Client: The site includes the target's very last residue, a leucine at the end of a strand. The target is a DUF493 domain-containing protein from the Bacteroidota/Chlorobiota group.

Target sequence: MKLKGKIKSNGIGKQAKDFNKEQVNYPITFNFKAMMDAHIDDDENKQSLAEAFNKFDIKHSYTDKKISSKGTYVSFTYKITIVSKQIMNEFYAHLKTVNGLKFAL

Starting minibinder: PTLKKLMKAFERLQQVLDEAMANEDEEEDEEEDEELERLRKRYRKQMKKYGMMVMAKPPMPKTKRARRKYKRVLRKALQ

This is the structural model for those sequences.
Amino acid sequence: MKLKGKIKSNGIGKQAKDFNKEQVNYPITFNFKAMMDAHIDDDENKQSLAEAFNKFDIKHSYTDKKISSKGTYVSFTYKITIVSKQIMNEFYAHLKTVNGLKFAL
Amino acid sequence: PTLKKLMKAFERLQQVLDEAMANEDEEEDEEEDEELERLRKRYRKQMKKYGMMVMAKPPMPKTKRARRKYKRVLRKALQ
């Protein structure tokens, strides 16, 4: 077979190894950073983020706030735990609807 | 690219965001950056292949400096 073969021994070996690649292990804990509109009060912005986390039962701990140099934006950083790929996808899709959210990473 | 490289890039992109916020008063550049959008799409695709979504509402960074740093991080991650 194969060697009829010089053709693909390296390619076949390479393909066989691809499905052994590392995957994200859920639950995953990481730093989530959201840039929010600073014209909205801090408590209101934090409530909007908390509602998003709680909608999906995402464990979260607030860790940091940074205000932009002109005060136009405020970022909030949380350490969050997401328990599955499905929740990860749904949470990030939901973020598109969060009032005041300019960017999340 | 390996998951380790992609996750390191995730952390570095957060730092680039912090730097951009600290320099908000730099001149904004509203020109579209096709290379940046192509790199973002590739990065998200690779992360999704490993089972992770990583960005919501990914606007272009507003300054040339921030876009250059962002692109550099993504190019390294995608090598």
């Amino acid at each position: 077979m194969k060697l009829k073969g010089k053709i693909k021994s390296n390619g076949i070996g390479k393909q066989a190894k691809d499905f052994n690649k590392e995957q994200v292990n859920y639950p995953i804990t990481f730093n989530f950073k959201a840039m929010m509109d600073a014209h909205i009060d801090d408590d209101e912005n934090k409530q909007s983020l908390a509602e998003a986390f709680n909608k999906f039962d995402i464990k979260h701990s607030y860790t940091d706030k940074k205000i932009s140099s002109k005060g136009t934006y405020v970022s909030f950083t949380y350490k969050i735990t997401i328990v599955s790929k499905q929740i990860m996808n749904e949470f990030y899709a939901h973020l598109k609807t969060v009032n005041g959210l300019k960017f999340a990473l | 690219p390996t998951l380790k490289k992609l996750m390191k890039a995730f952390e570095r992109l957060q730092q680039v965001l912090d730097e951009a916020m600290a320099n908000e008063d730099e001149e904004e550049d509203e020109e579209e950056d096709e290379e940046l959008e192509r790199l973002r799409k590739r990065y998200r695709k690779q992360m999704k292949k490993y089972g992770m979504m990583v960005m919501a509402k990914p606007p272009m960074p507003k300054t040339k400096r921030a876009r250059r740093k962002y692109k550099r991080v993504l190019r390294k991650a995608l090598q």

How does the binder sit?

Consultant: Its first helix lies across the target's strands, beside that leucine, Leu105. The loop after its second helix runs past target Met88 and Tyr92. All structures and binding effects here are computed predictions, with no experimental standing. Each trial alters the parent sequence, the best binder design so far.

Client: What comes of Glu32→Tyr in a loop, with Tyr50→Arg in the second helix?

Consultant: The pair is strongly disfavored by the calculation. Binder Tyr50 rests against target Glu22 and shares a backbone hydrogen bond with Val24, whereas arginine only grazes Val24, and the binder moves. Position 32 has no steady target contact either way, and blame cannot be divided. The parent sequence stays.

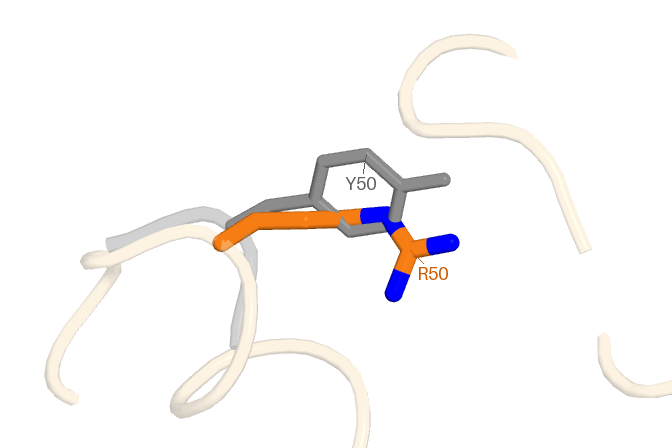
Tyr50→Arg with the old binder overlaid on the new pose and no target residue close enough to draw; close-ups show old side chains gray, new ones orange and target residues blue. Dashes in these pictures mark polar contacts in a single prediction; the description keeps to bonds found in a majority of the models.

Client: And Ala22→Leu in the first helix, with Lys57→Tyr in a loop?

Consultant: This variant is a poorer predicted binder. Binder Ala22's backbone hydrogen bond to target Ser69 disappears. Binder Lys57 lies along target Lys96, Leu101 and Lys102 and bonds to Leu101's backbone, while tyrosine merely brushes Lys96. Either loss could matter.

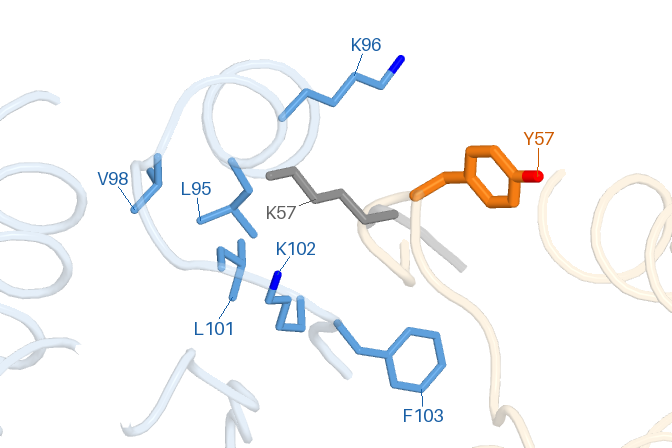
Lys57→Tyr with target Leu95, Lys96, Leu101, Lys102 and Phe103.

Client: What about Arg40→Tyr in the second helix?

Consultant: It outperforms in silico and becomes the parent sequence. Neither side chain steadily touches the target, so any effect is probably indirect. Binder Met55 gains contact with target Tyr92, while binder Met52 leaves target Val24 and Ile28; these changes offer no clear explanation.

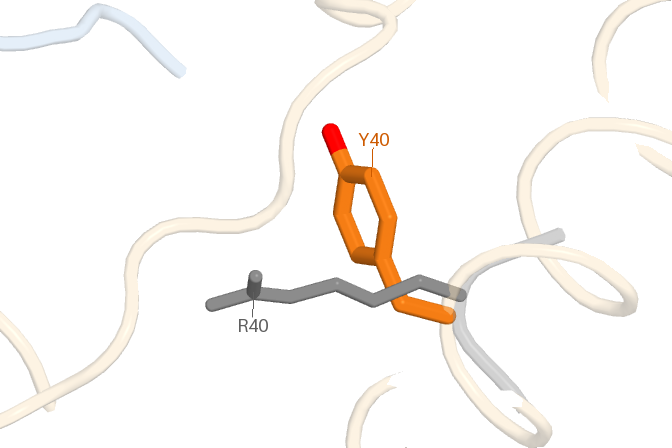
Arg40→Tyr, with no target residue close enough to draw.

Client: How does Leu13→Tyr in the first helix fare?

Consultant: It is expected to be a weaker binder. The ring meets target Leu105, which leucine only skims, but binder Asp18 loses its packing against target Lys33. The extra bulk may disturb how the helix sits.

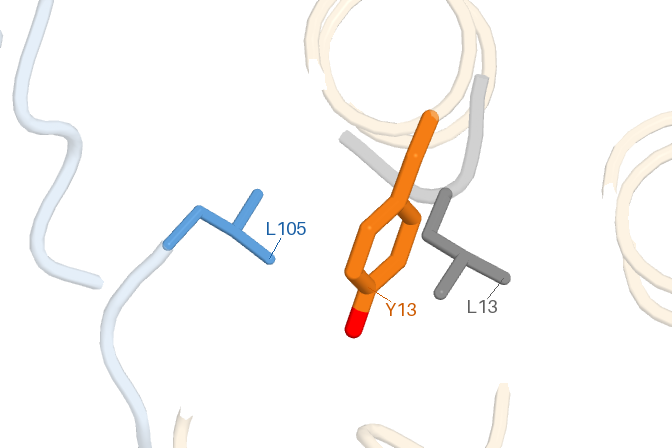
Leu13→Tyr beside target Leu105.

Client: Suppose Leu13→Phe comes with its neighbor Gln14→Arg?

Consultant: The calculation disfavors them. Binder Phe13 reaches target Leu105. Binder Gln14 hydrogen-bonds to the backbones of target Asn31 and Leu105; arginine keeps only the Asn31 bond and lies against Lys33, a like charge. Binder Met52 also leaves target Phe30. Neither replacement is isolated.

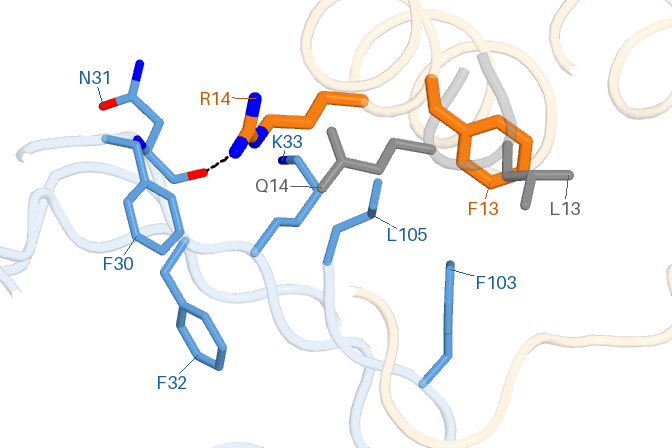
Gln14→Arg and Leu13→Phe with target Asn31, Lys33 and Leu105.

Client: And Gln14→Glu, with Val73→Thr in the third helix?

Consultant: They are predicted to destabilize the complex greatly. Binder Glu14 touches target Lys33 and Leu105 but loses glutamine's backbone bonds. Glutamate cannot donate hydrogen bonds as an amide does, a plausible cause. Binder position 73 has no steady target contact, though it could affect the fold.

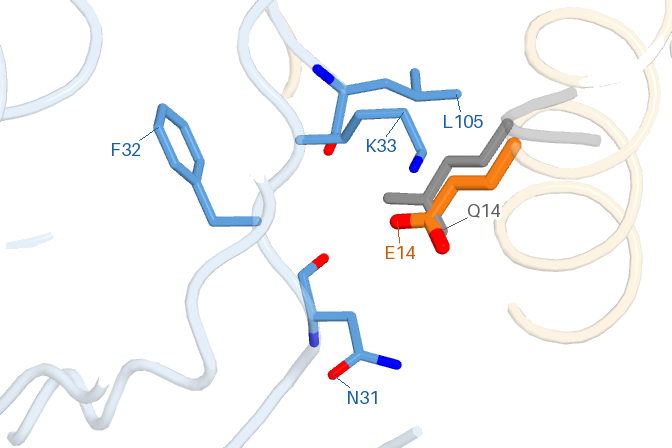
Gln14→Glu with target Asn31, Lys33 and Leu105.

Client: What does Glu11→Lys in the first helix do alongside Tyr50→Arg?

Consultant: This is a better predicted binder, and both replacements enter the parent sequence. Binder Arg50 keeps the backbone bond to target Val24 and trades Glu22 for Lys21, despite their shared positive charge. Position 11 makes no steady contact before or after, so the interface does not explain the gain. Arg50 fares differently here than with Tyr32 in the earlier parent, suggesting that context matters.

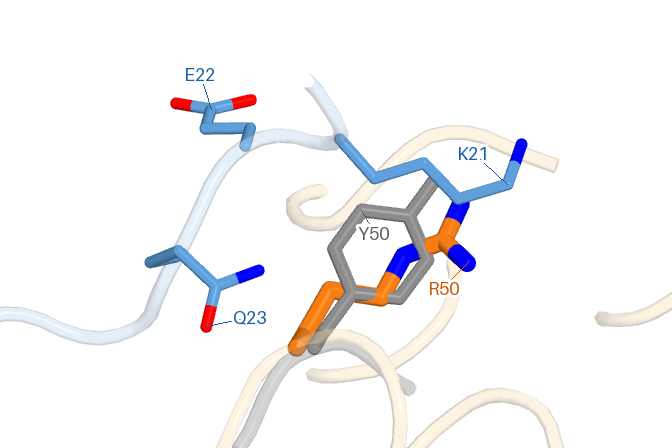
Tyr50→Arg with target Lys21, Glu22 and Gln23.

Client: How about Gln14→Leu, with Met53→His in the loop after the second helix?

Consultant: The variant underperforms badly in silico. Binder Leu14 cannot hydrogen-bond through its side chain and loses all steady target contact. Binder His53 keeps methionine's contacts with target Met88 and Tyr92 but drops Asn89. Losing the amide is a likely contributor, although histidine may share the blame.

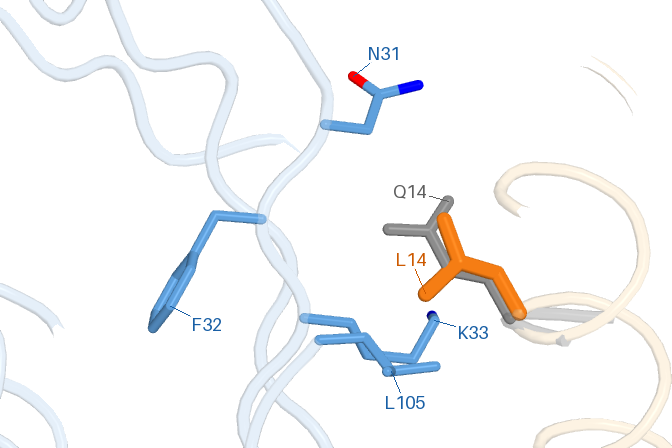
Gln14→Leu with target Asn31, Lys33 and Leu105.

Client: What of Leu3→Arg and Phe10→Trp, both in the first helix?

Consultant: Expect a much weaker binder. Binder Arg3 still touches target Glu22 and Val24, adding a backbone bond to Glu22. Binder Trp10 meets target Phe30 and Leu105, as phenylalanine does. Binder Arg50 leaves target Lys21, but the contacts hardly account for so large a drop.

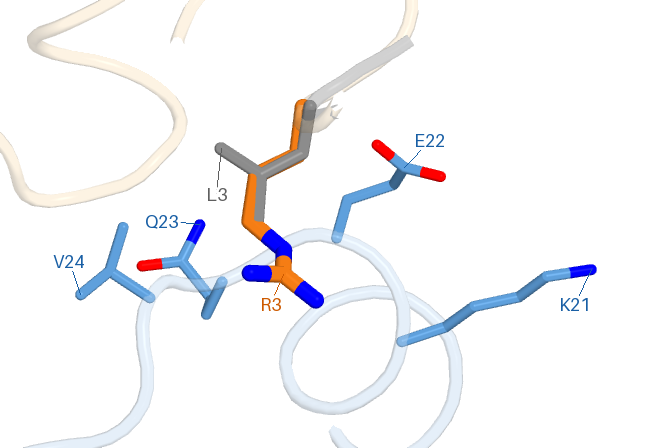
Leu3→Arg with target Lys21, Glu22, Gln23 and Val24.

Client: And Glu24→Asp, in the loop after the first helix?

Consultant: It is predicted to destabilize the complex. Binder Glu24 hydrogen-bonds to target Ser68, Thr72 and the backbone of Lys70, whereas aspartate engages only Ser69. Binder Ala22 loses its Ser69 bond too. The charge is unchanged, so the shorter reach probably matters.

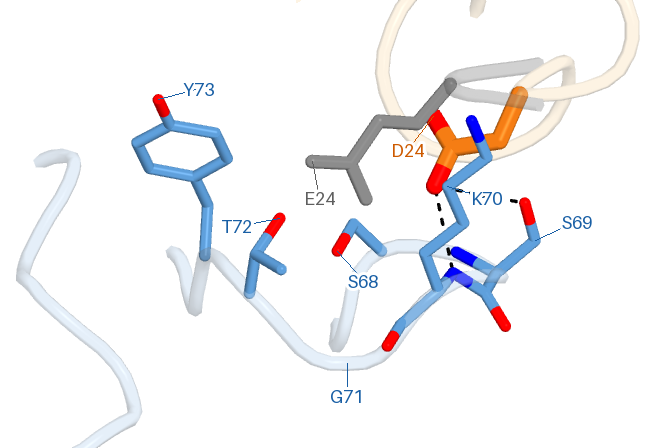
Glu24→Asp beside the target stretch from Ser68 to Tyr73.

Client: What happens with Leu13→Phe and Asn23→Asp, in that same loop?

Consultant: The result is a far poorer predicted binder. Binder position 13 contacts target Leu105 with either side chain, and position 23 only grazes target Ser69. As with Tyr13, binder Asp18 loses its packing against target Lys33, but the size of the drop is unexplained.

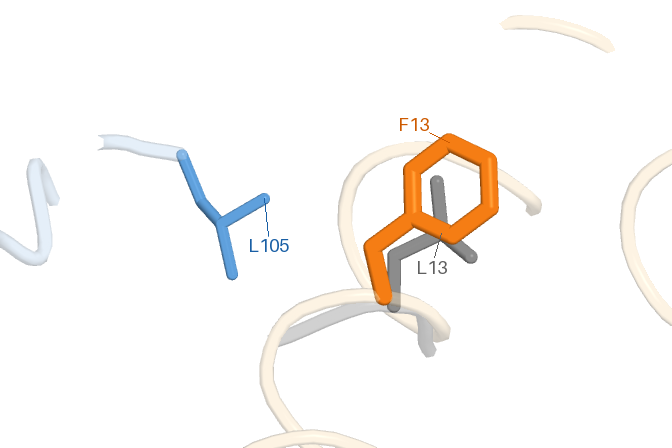
Leu13→Phe beside target Leu105.

Client: And Ala22→Val alone?

Consultant: It underperforms in silico. Binder Val22 brushes target Ile67 and Ser69 without alanine's backbone bond, and binder Glu24 lets go of target Ser68. Leucine here also loses the Ser69 bond, so a small residue seems to suit this helix end.

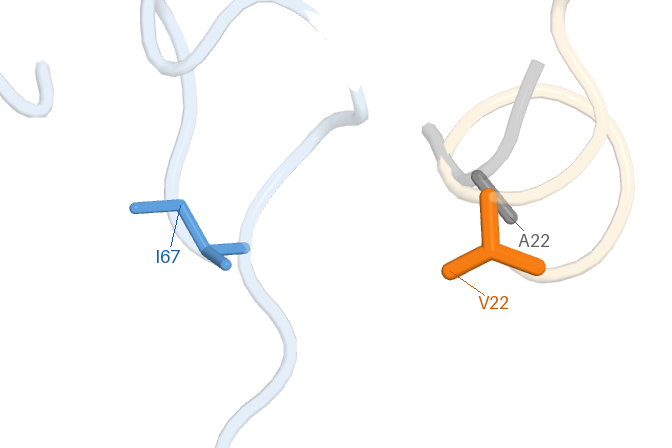
Ala22→Val beside target Ile67.

Client: How does Leu13→His compare?

Consultant: The calculation disfavors it heavily. Histidine still touches target Leu105, but binder Asp18 loses its packing against target Lys33 and Lys66, and binder Glu24 slips from target Ser68. A polar ring may seat the helix less well than leucine.

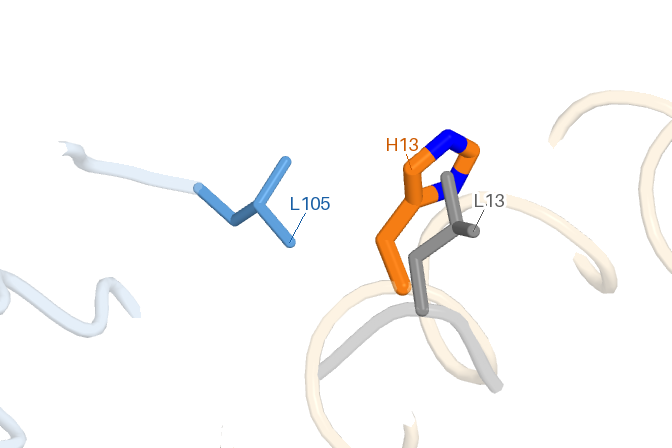
Leu13→His beside target Leu105.

Client: What about Phe10→Arg with Met53→Ser?

Consultant: The pair is predicted to stabilize the complex and is carried into the parent sequence. Binder Arg10 retains phenylalanine's contact with target Phe30, while adding hydrogen bonds to Tyr92 and the backbones of Asn31 and Leu105. Its long stem and polar tip appear to suit this mixed surface. Binder Ser53 stays against target Met88 and Tyr92 and now hydrogen-bonds to Asn89. Binder Glu28 also gains a bond to target Tyr73. Neither replacement can take sole credit.

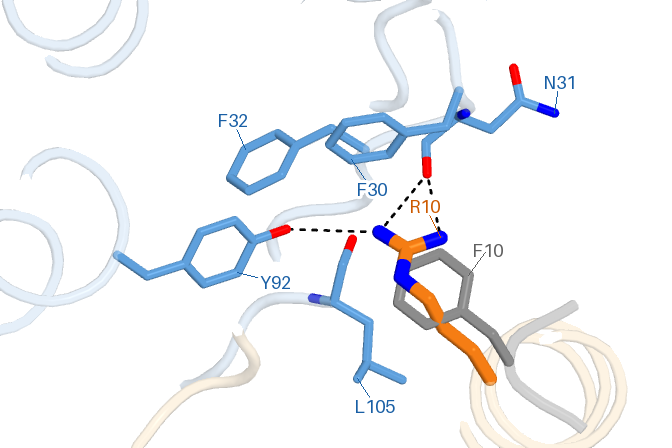
Phe10→Arg with target Phe30, Asn31, Tyr92 and Leu105.

Client: And Pro59→Val, further along the loop from Ser53?

Consultant: It is expected to bind more weakly. Binder Pro59 sits against target Phe103, which valine scarcely reaches. The binder repositions, its Arg10 losing the bond to target Tyr92 and its Lys57 the bond to target Lys102's backbone. Proline's rigidity may hold this loop in place.

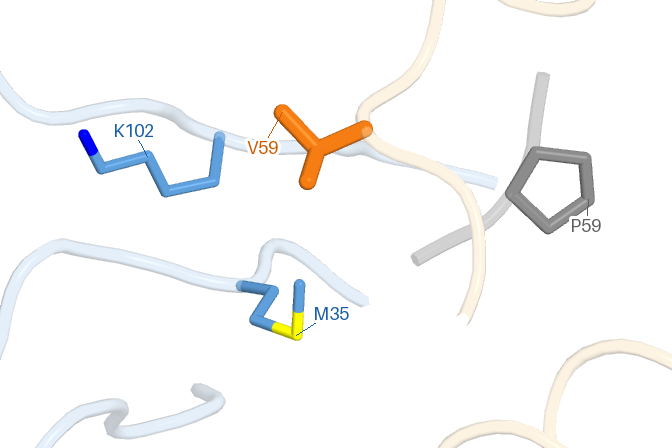
Pro59→Val with target Met35 and Lys102, the old binder overlaid on the new pose.

Client: What does Leu13→Asn give?

Consultant: A much poorer predicted binder. Leucine only skims target Leu105 in this parent, and the variant cannot be placed reliably, so its contacts are unknown. Asparagine is polar and a poor helix former; leucine may matter mainly for the binder's own structure.

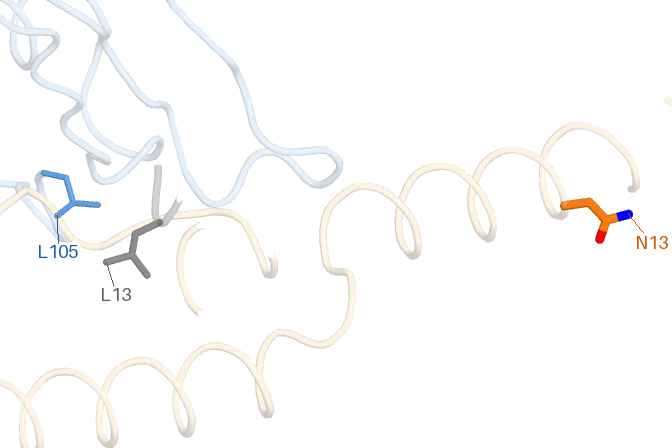
Leu13→Asn beside target Leu105, the variant overlaid on the earlier design's pose.

Client: And Met21→Tyr in the first helix, with Arg50→Glu?

Consultant: They underperform by a wide margin in silico. Binder Met21 nestles among target Met35, Lys66, Ser68, Tyr73, Val74 and Ser75. Tyrosine gains Phe103 but loses Lys66, Val74 and Ser75, perhaps because a rigid ring cannot follow methionine's path. Binder Glu50 keeps the backbone bond to target Val24, yet its charge reversal may also count.

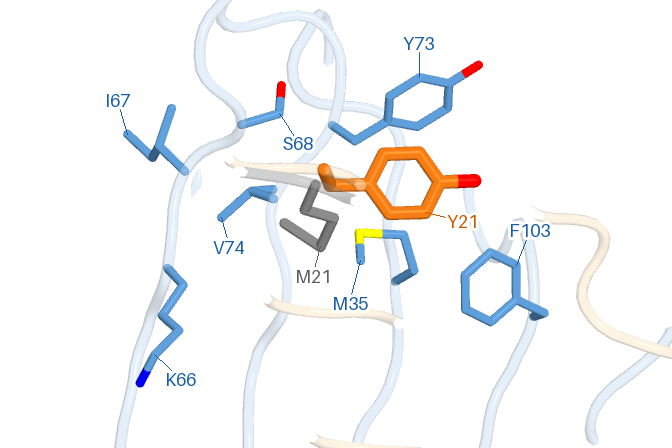
Met21→Tyr with target Met35, Lys66, Ser68, Tyr73, Val74 and Phe103.

Client: Which design comes out best overall?

Consultant: The one carrying Phe10→Arg, Glu11→Lys, Arg40→Tyr, Tyr50→Arg and Met53→Ser. It is a far better predicted binder than the start, with a confidently modelled interface.

Final sequence: PTLKKLMKARKRLQQVLDEAMANEDEEEDEEEDEELERLYKRYRKQMKKRGMSVMAKPPMPKTKRARRKYKRVLRKALQ

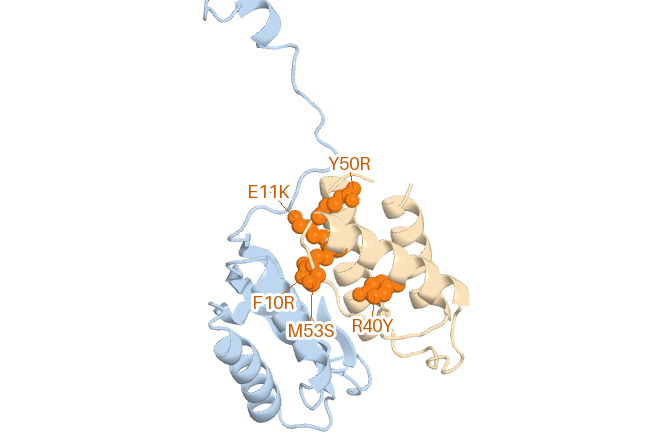
The final complex, target pale blue and binder pale orange, with side chains that differ from the start as orange spheres.

Client: So what does this target want from a binder?

Consultant: The predictions favor hydrogen-bond donors facing the backbones of target Asn31 and Leu105: glutamine at binder position 14 and arginine at 10, the latter favored together with serine at 53 beside target Asn89. They favor flexible, nonpolar methionine at 21 near target Met35 and Tyr73, small alanine at 22, and glutamate at 24, long enough to reach target Ser68 and Thr72. Proline suits position 59 against target Phe103, and leucine suits 13 despite its marginal contact.

The modelled interface also rests on binder Asp18's salt bridge to target Lys33, binder Lys57's bond to the backbone of target Lys102, and binder position 50's backbone bond to target Val24. Binder Tyr40 and Lys11 accompany predicted gains without steady target contact.

The predictions argue against rings or polar residues at binder position 13, larger side chains at 22, a shorter acid at 24 and valine at 59. Replacing binder Gln14, Met21 or Lys57 also looks unfavorable, although that evidence comes only from paired replacements.